Q: How does a small protein hold on to a surface where greasy leucines lie among charged side chains? It has to cover the nonpolar parts without cutting charges off from water or a partner. The target is bacterial small ribosomal subunit protein uS9, and the binder is a 63-residue, three-helix minibinder.

Target: MSRIYATGKRKTAVAKVWLTKGSGKITVNGMSLDEWLGGHEALKLRVRLPLALTKMSESVDVVATTLGGGYSAQADALKHGISKALCAMDDNLRSVLKPHGLLTRDARVVERKKYGKHKARRSPQFSKR

Starting binder: EEHLSPEEQGEEILERLVEIYARDPALFQRFHRAIERIIDNTDDDAEIFRLIVEAYRRFVREN

The two are predicted to dock like this:
Amino acid sequence: MSRIYATGKRKTAVAKVWLTKGSGKITVNGMSLDEWLGGHEALKLRVRLPLALTKMSESVDVVATTLGGGYSAQADALKHGISKALCAMDDNLRSVLKPHGLLTRDARVVERKKYGKHKARRSPQFSKR
Amino acid sequence: EEHLSPEEQGEEILERLVEIYARDPALFQRFHRAIERIIDNTDDDAEIFRLIVEAYRRFVREN
Repeated sequence: MSRIYATGKRKTAVAKVWLTKGSGKITVNGMSLDEWLGGHEALKLRVRLPLALTKMSESVDVVATTLGGGYSAQADALKHGISKALCAMDDNLRSVLKPHGLLTRDARVVERKKYGKHKARRSPQFSKR
Repeated sequence: EEHLSPEEQGEEILERLVEIYARDPALFQRFHRAIERIIDNTDDDAEIFRLIVEAYRRFVREN
């Protein structure tokens, strides 16, 4: 299996996630999940949830970096990124993950064109008058 | 049973969550969104963590 890449987001937090075949190691910012989140067991549960739901907890390794926001938002961003990577790896997992909102919030958001295109703000070229 | 560490309690909660998902995915989805709202509406990480722990414990207890 090649390395699968995805990103996740929550509030201002971003997680970059790389998924490979493995034995269930989760490494975040160079730390194990336990080192990264310490005694925050509920947040560790959130990170592990997509893997547990898809039965992939001991089949893949996760390597990730997180930044922005606080650790709660980073953990949720990581959960989101893992979910997206799992679906990229095996589309059959989408049926498990999608109903829980672990993938995307809205298909329209995914297809949205960049709103900041110059054309959108351009309306008044001859603003006088 | 009374010898469960915090980590062991977390593992039991995770197993219960997987079980609840298999039984009632819509209920699980509503719960998951409630957690996301806590994260979105609260700025303090310690407060977020406390609310999430309570939410998970309540959810497992009631379902």

A: Every structure and binding effect here is a model's prediction, with nothing measured. Each edit is made on the baseline, the best binder so far, and judged against it.

Q: What happens with Ile48 to Gln, in the binder's third helix?

A: The starting binder has no reliable placement on the target, so Ile48 has no contacts to describe. The new design ranks better and becomes the baseline. Gln48 rests against target Ala42. A polar amide may suit a partly exposed spot, though that contact alone hardly explains the gain.

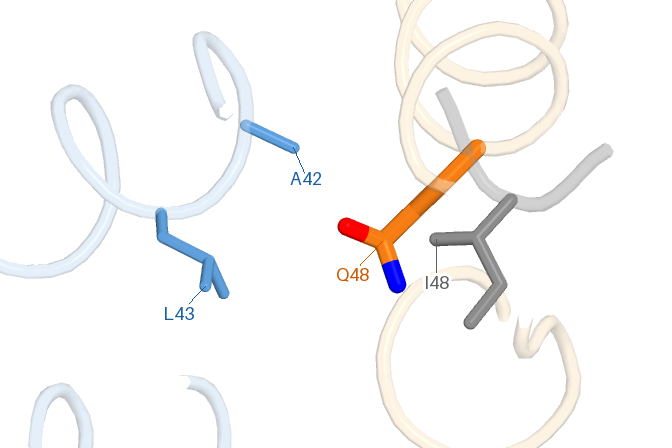
Binder Ile48 to Gln near target Ala42 and Leu43, with the old binder overlaid on the new pose, the old side chain gray, the new one orange and target residues blue. In every panel, a dashed line is a polar contact in that particular model; a bond that most other predictions lack is treated as absent in the text.

Q: Binder Gln29, in helix 2, hydrogen-bonds to the backbone of target Pro99 and leans on target His100. What about Gln29 to Arg?

A: Predicted affinity falls sharply, and the binding arrangement becomes uncertain. Arginine's extra length may not fit where the amide meets the backbone.

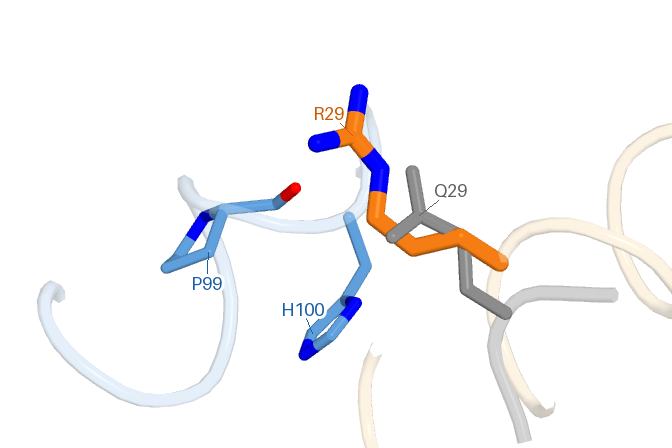
Binder Gln29 to Arg, beside target Pro99 and His100.

Q: And Phe49 to Arg, in helix 3? The ring lies against target Glu41 and Ala42.

A: That design ranks far worse and cannot be placed with confidence. Despite the nearby glutamate, a flat nonpolar face seems more useful here than a positive charge.

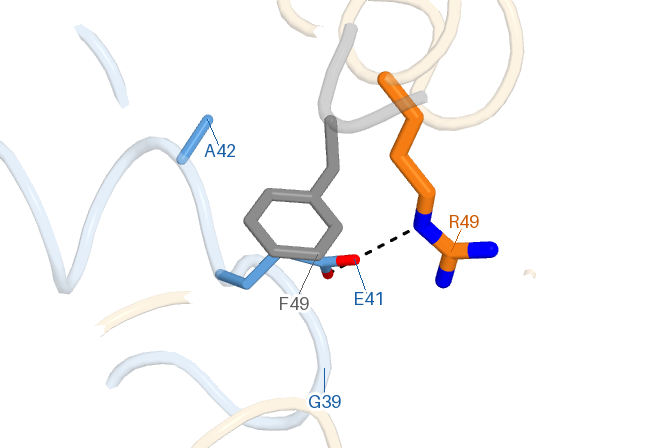
Binder Phe49 to Arg, with target Gly39, Glu41 and Ala42.

Q: In helix 1, binder Leu14 sits among target Leu45, Arg48, Leu49 and Ala52. What does Leu14 to Phe do?

A: It is expected to hurt badly, leaving no dependable model of the complex. Leucine probably fills this space already, so a rigid ring would crowd it.

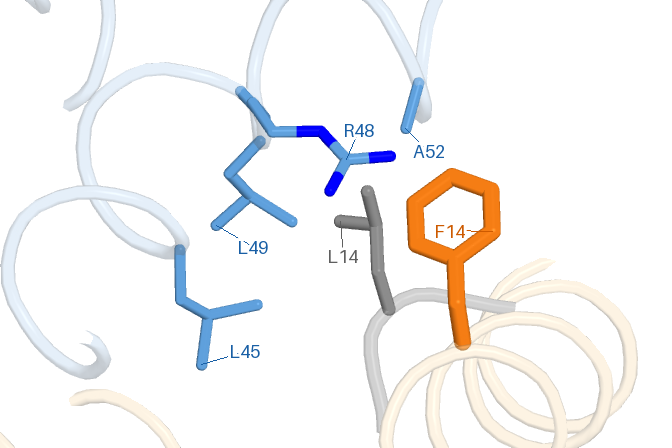
Binder Leu14 to Phe, overlaid on the earlier pose among target Leu45, Arg48, Leu49 and Ala52.

Q: Binder Glu36, in helix 2, forms salt bridges with target Arg46 and Lys79 but is close to the like charge of target Asp76. How does Glu36 to Tyr fare?

A: It is predicted to bind far worse, with no clear docking position. Losing the salt bridges likely outweighs any relief from repulsion.

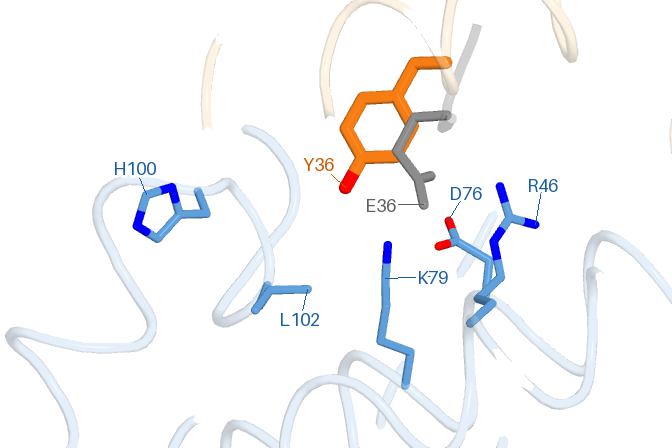
Binder Glu36 to Tyr, overlaid on the earlier pose near target Arg46, Asp76 and Lys79.

Q: What about Phe28 to Leu? This helix 2 ring contacts target Leu49, Leu53 and His100.

A: The design ranks worse. Leu28 keeps only target His100, and the binder shifts. Its Ile35, Glu36 and Ile39 gain contacts with target Arg46, Arg10 and Ser72, respectively. Meanwhile, binder Val18 leaves target Leu53, binder Ile39 leaves target Ala42, and the Glu36 bridge to target Arg46 breaks. The ring's reach apparently helps keep the binder seated.

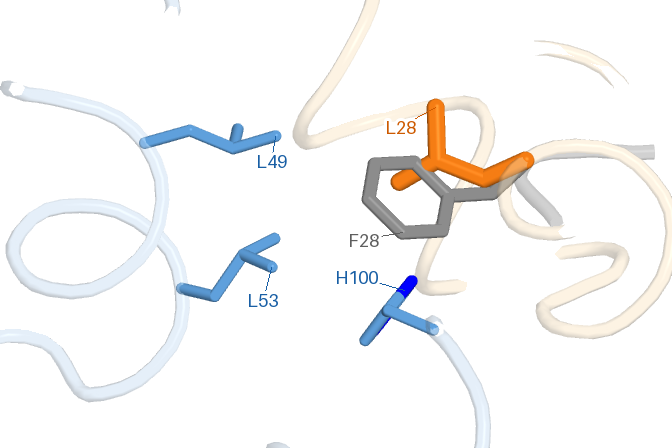
Binder Phe28 to Leu near target Leu49, Leu53 and His100, with the old binder overlaid on the new pose.

Q: Further along that helix, Ile39 touches target Ala42 and Arg46. What comes of Ile39 to Leu?

A: Predicted affinity drops steeply, and no trustworthy placement remains. The two side chains are the same size, so the position of the branch probably matters.

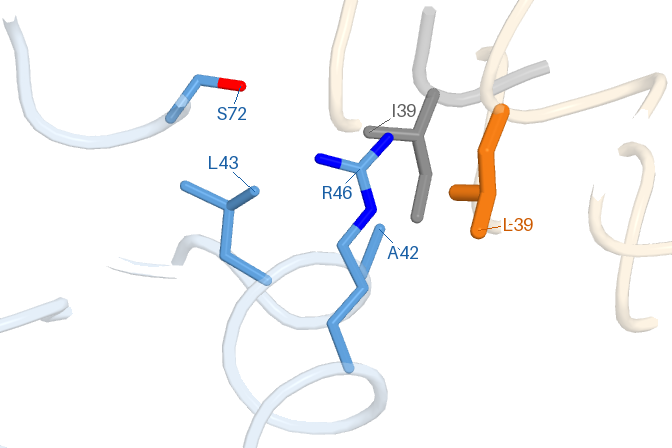
Binder Ile39 to Leu, with target Ala42, Leu43, Arg46 and Ser72.

Q: And Gln29 to Trp, where the binder's amide meets target Pro99 and His100?

A: This is predicted to destabilize the complex greatly, leaving its geometry unresolved. Tryptophan and arginine are both larger than glutamine, which suggests limited room for making that backbone hydrogen bond.

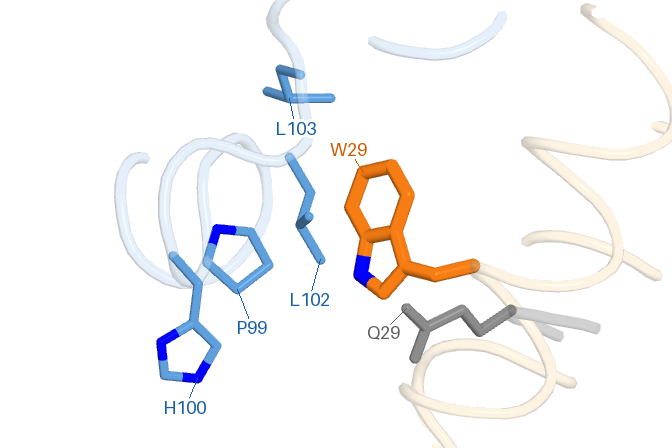
Binder Gln29 to Trp, near target Pro99, His100, Leu102 and Leu103.

Q: Binder Ile13, in helix 1, rests on target Leu45. How about Ile13 to Tyr?

A: It is predicted to bind worse. Tyr13 still meets that leucine, but the binder moves. Target Arg46 gains a hydrogen bond from binder His32 and contact with binder Ile35, yet loses its bridge to binder Glu36. Binder Val18 also leaves target Leu53. The larger ring may push the helices into a poorer fit.

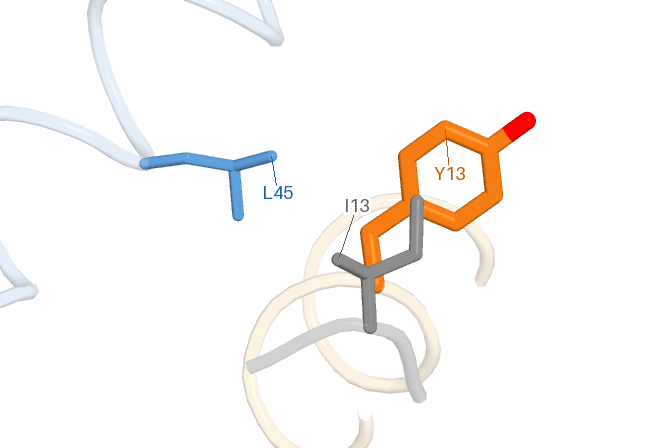
Binder Ile13 to Tyr, beside target Leu45.

Q: Near the start of helix 3, binder Asp45 touches and hydrogen-bonds to target His40. What does Asp45 to Pro do?

A: Predicted affinity rises, and the edit joins Gln48 in the baseline. Pro45 lies against the histidine without the hydrogen bond. Proline often suits a helix's first turn, so it may steady the backbone while offering a compact nonpolar surface.

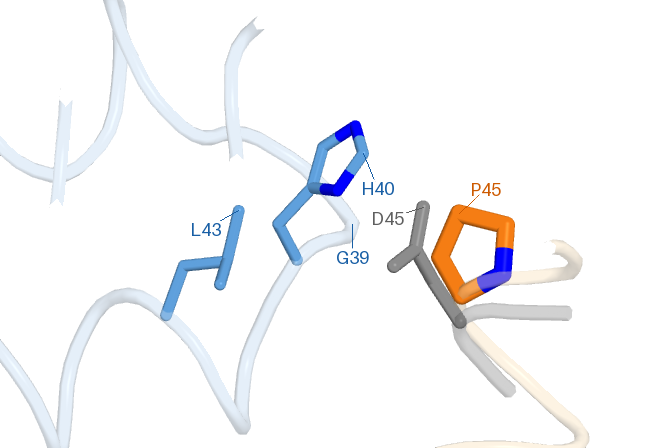
Binder Asp45 to Pro, with target Gly39, His40 and Leu43.

Q: What about Leu17 to Val, where helix 1 contacts target Leu49?

A: The edit is expected to hurt. Val17 only grazes that leucine, probably because it is too short to cover it.

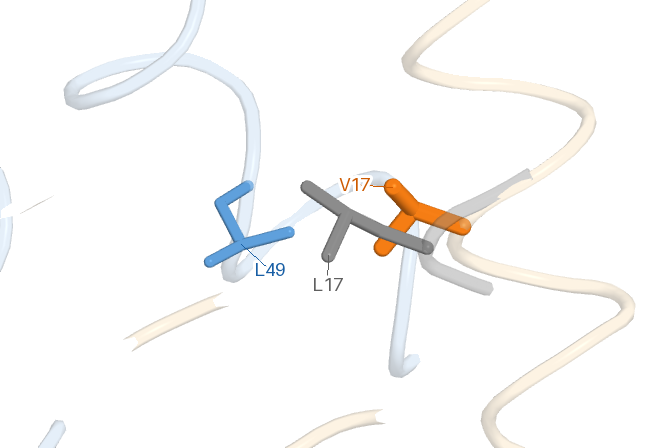
Binder Leu17 to Val, beside target Leu49.

Q: Binder Glu7, early in helix 1, is near target Asp34 and Glu41. And Glu7 to Ala?

A: That is predicted to stabilize the complex, so the baseline now carries Ala7 too. Alanine just brushes target Glu41, and the benefit likely comes from taking a negative charge away from other acids.

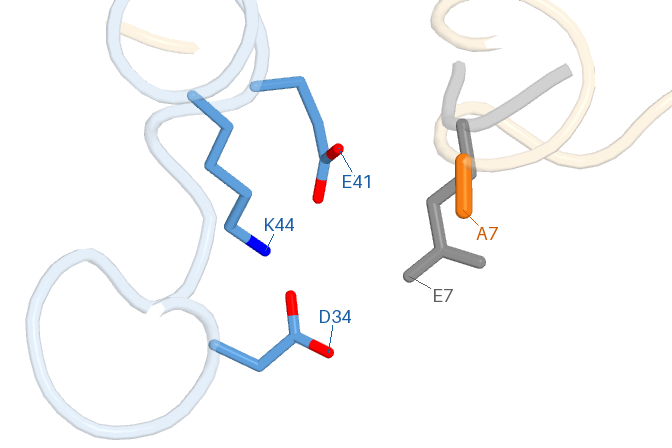
Binder Glu7 to Ala, near target Asp34, Glu41 and Lys44.

Q: Binder Pro25, in helix 2, makes faint contact with target His100. How does Pro25 to Val compare?

A: It ranks worse. The contact stays faint, and binder Tyr21 even gains a hydrogen bond to the backbone of target Val96. The contacts do not explain this result.

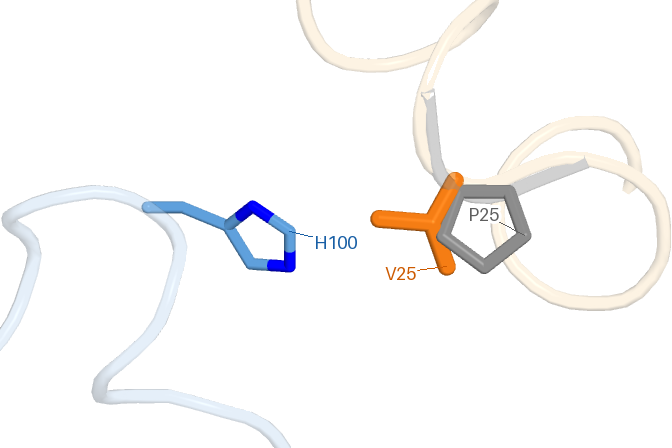
Binder Pro25 to Val, beside target His100.

Q: And His32 to Asn? That helix 2 histidine sits against target Leu49.

A: Predicted affinity falls. Asn32 only skims target Arg46, Leu49 and His100, and binder Gln29 loses contact with that histidine. Binder Glu36 is no longer close to target Asp76, but any relief seems insufficient to replace the ring's packing.

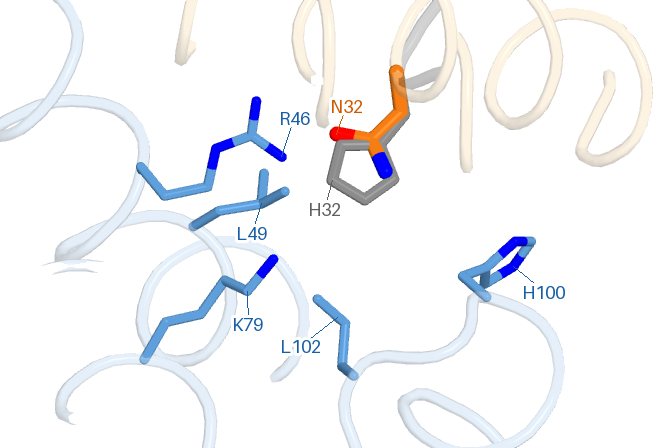
Binder His32 to Asn, among target Arg46, Leu49 and His100.

Q: Binder Ala22, in helix 1, has no consistent partner on the target. What happens with Ala22 to Glu?

A: The ranking is essentially unchanged, and the baseline keeps alanine. Glu22 forms a salt bridge with target Lys55, while binder Ile13 loses contact with target Leu45. These may cancel, or an exposed bridge may simply be worth little.

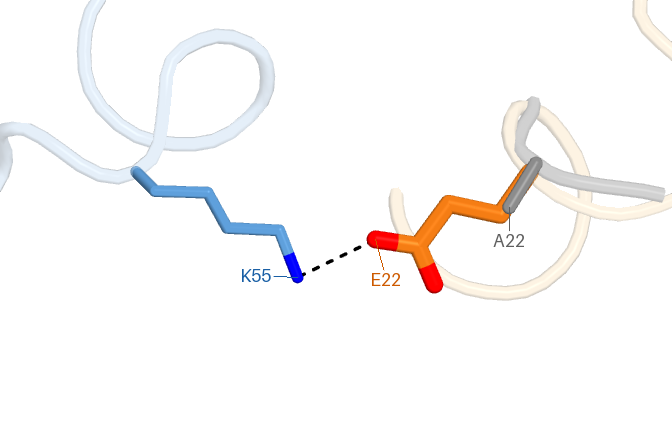
Binder Ala22 to Glu, beside target Lys55.

Q: What about Pro45 to Leu, where helix 3 meets target His40?

A: The design is predicted to bind far worse, and its position on the target becomes doubtful. Nonpolar character alone seems insufficient here. Proline and aspartate are both compact and common at helix starts, which may be what leucine lacks.

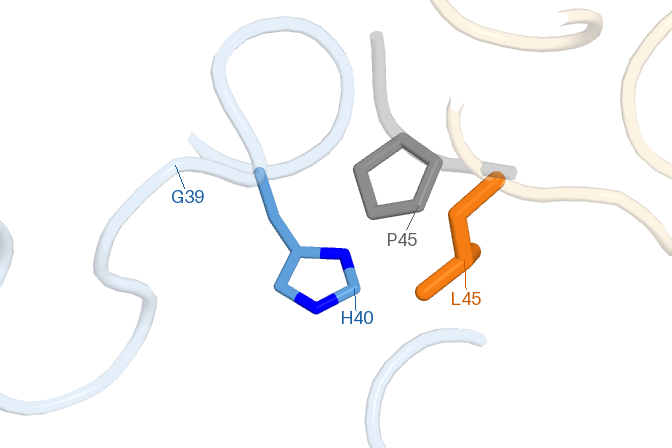
Binder Pro45 to Leu, overlaid on the earlier pose near target Gly39 and His40.

Q: And Ala7 to Ile, at the binder's light contact with target Glu41?

A: It ranks worse. Ile7 touches the glutamate just as lightly, so the contacts give no reason. Both residues avoid the charge repulsion, but alanine may support the helix better.

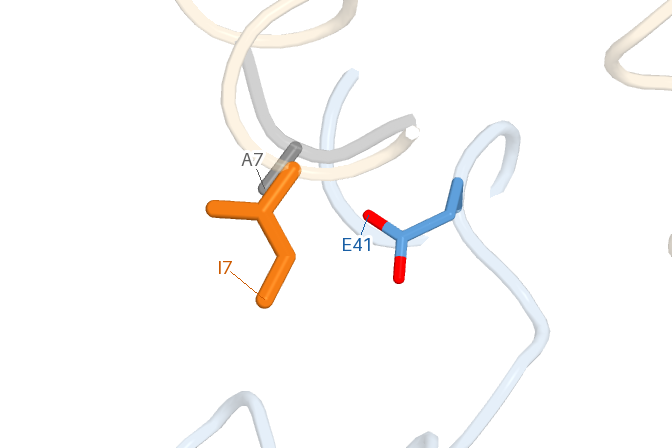
Binder Ala7 to Ile, beside target Glu41.

Q: Which design comes out best overall?

A: The one combining Ile48 to Gln, Asp45 to Pro and Glu7 to Ala. It ranks far better than the start, and its interface is confidently predicted.

Final binder: EEHLSPAEQGEEILERLVEIYARDPALFQRFHRAIERIIDNTDDPAEQFRLIVEAYRRFVREN

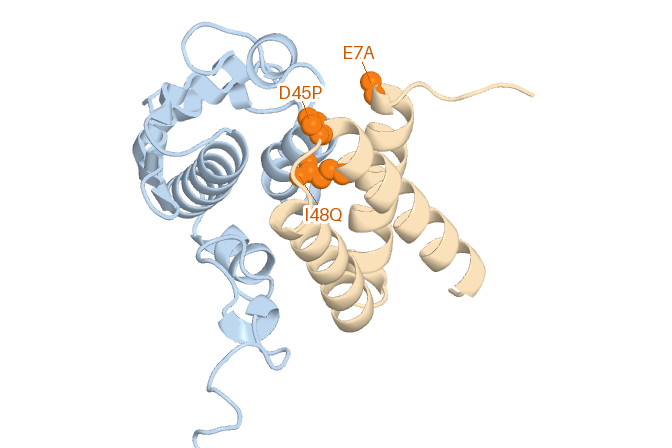
The final complex, with the target pale blue, the binder pale orange and the changed binder side chains Ala7, Pro45 and Gln48 as orange spheres.

Q: So what does this target want from a binder?

A: The predictions favor a closely fitted nonpolar center. Binder Ile13, Leu14, Leu17 and Val18, with the rings of Tyr21, Phe28 and His32, cover the target patch formed by Leu45, Leu49, Ala52 and Leu53. Binder Ile39, Gln48, Phe49 and Ile52 surround target Ala42. At the edges, they favor binder Pro45 against target His40 and binder Gln29 against target His100, with binder Pro25 retained.

Around that center, the modelled charges are largely complementary. Binder Glu36 pairs with target Arg46, Lys79 and Arg105, and binder Asp40 shares those arginines. Binder Glu11 meets target Arg48 and binder Arg33 meets target Asp106, though of these binder charges only Glu36 is tested by an edit. Binder position 7, facing target acids, does best small and neutral.

The predictions disfavor extra bulk at binder positions 13, 14 and 29, smaller side chains at 17, 28 and 32, and altered branching at 39. They also argue against leucine at 45, arginine at 49 and giving up the acid at 36.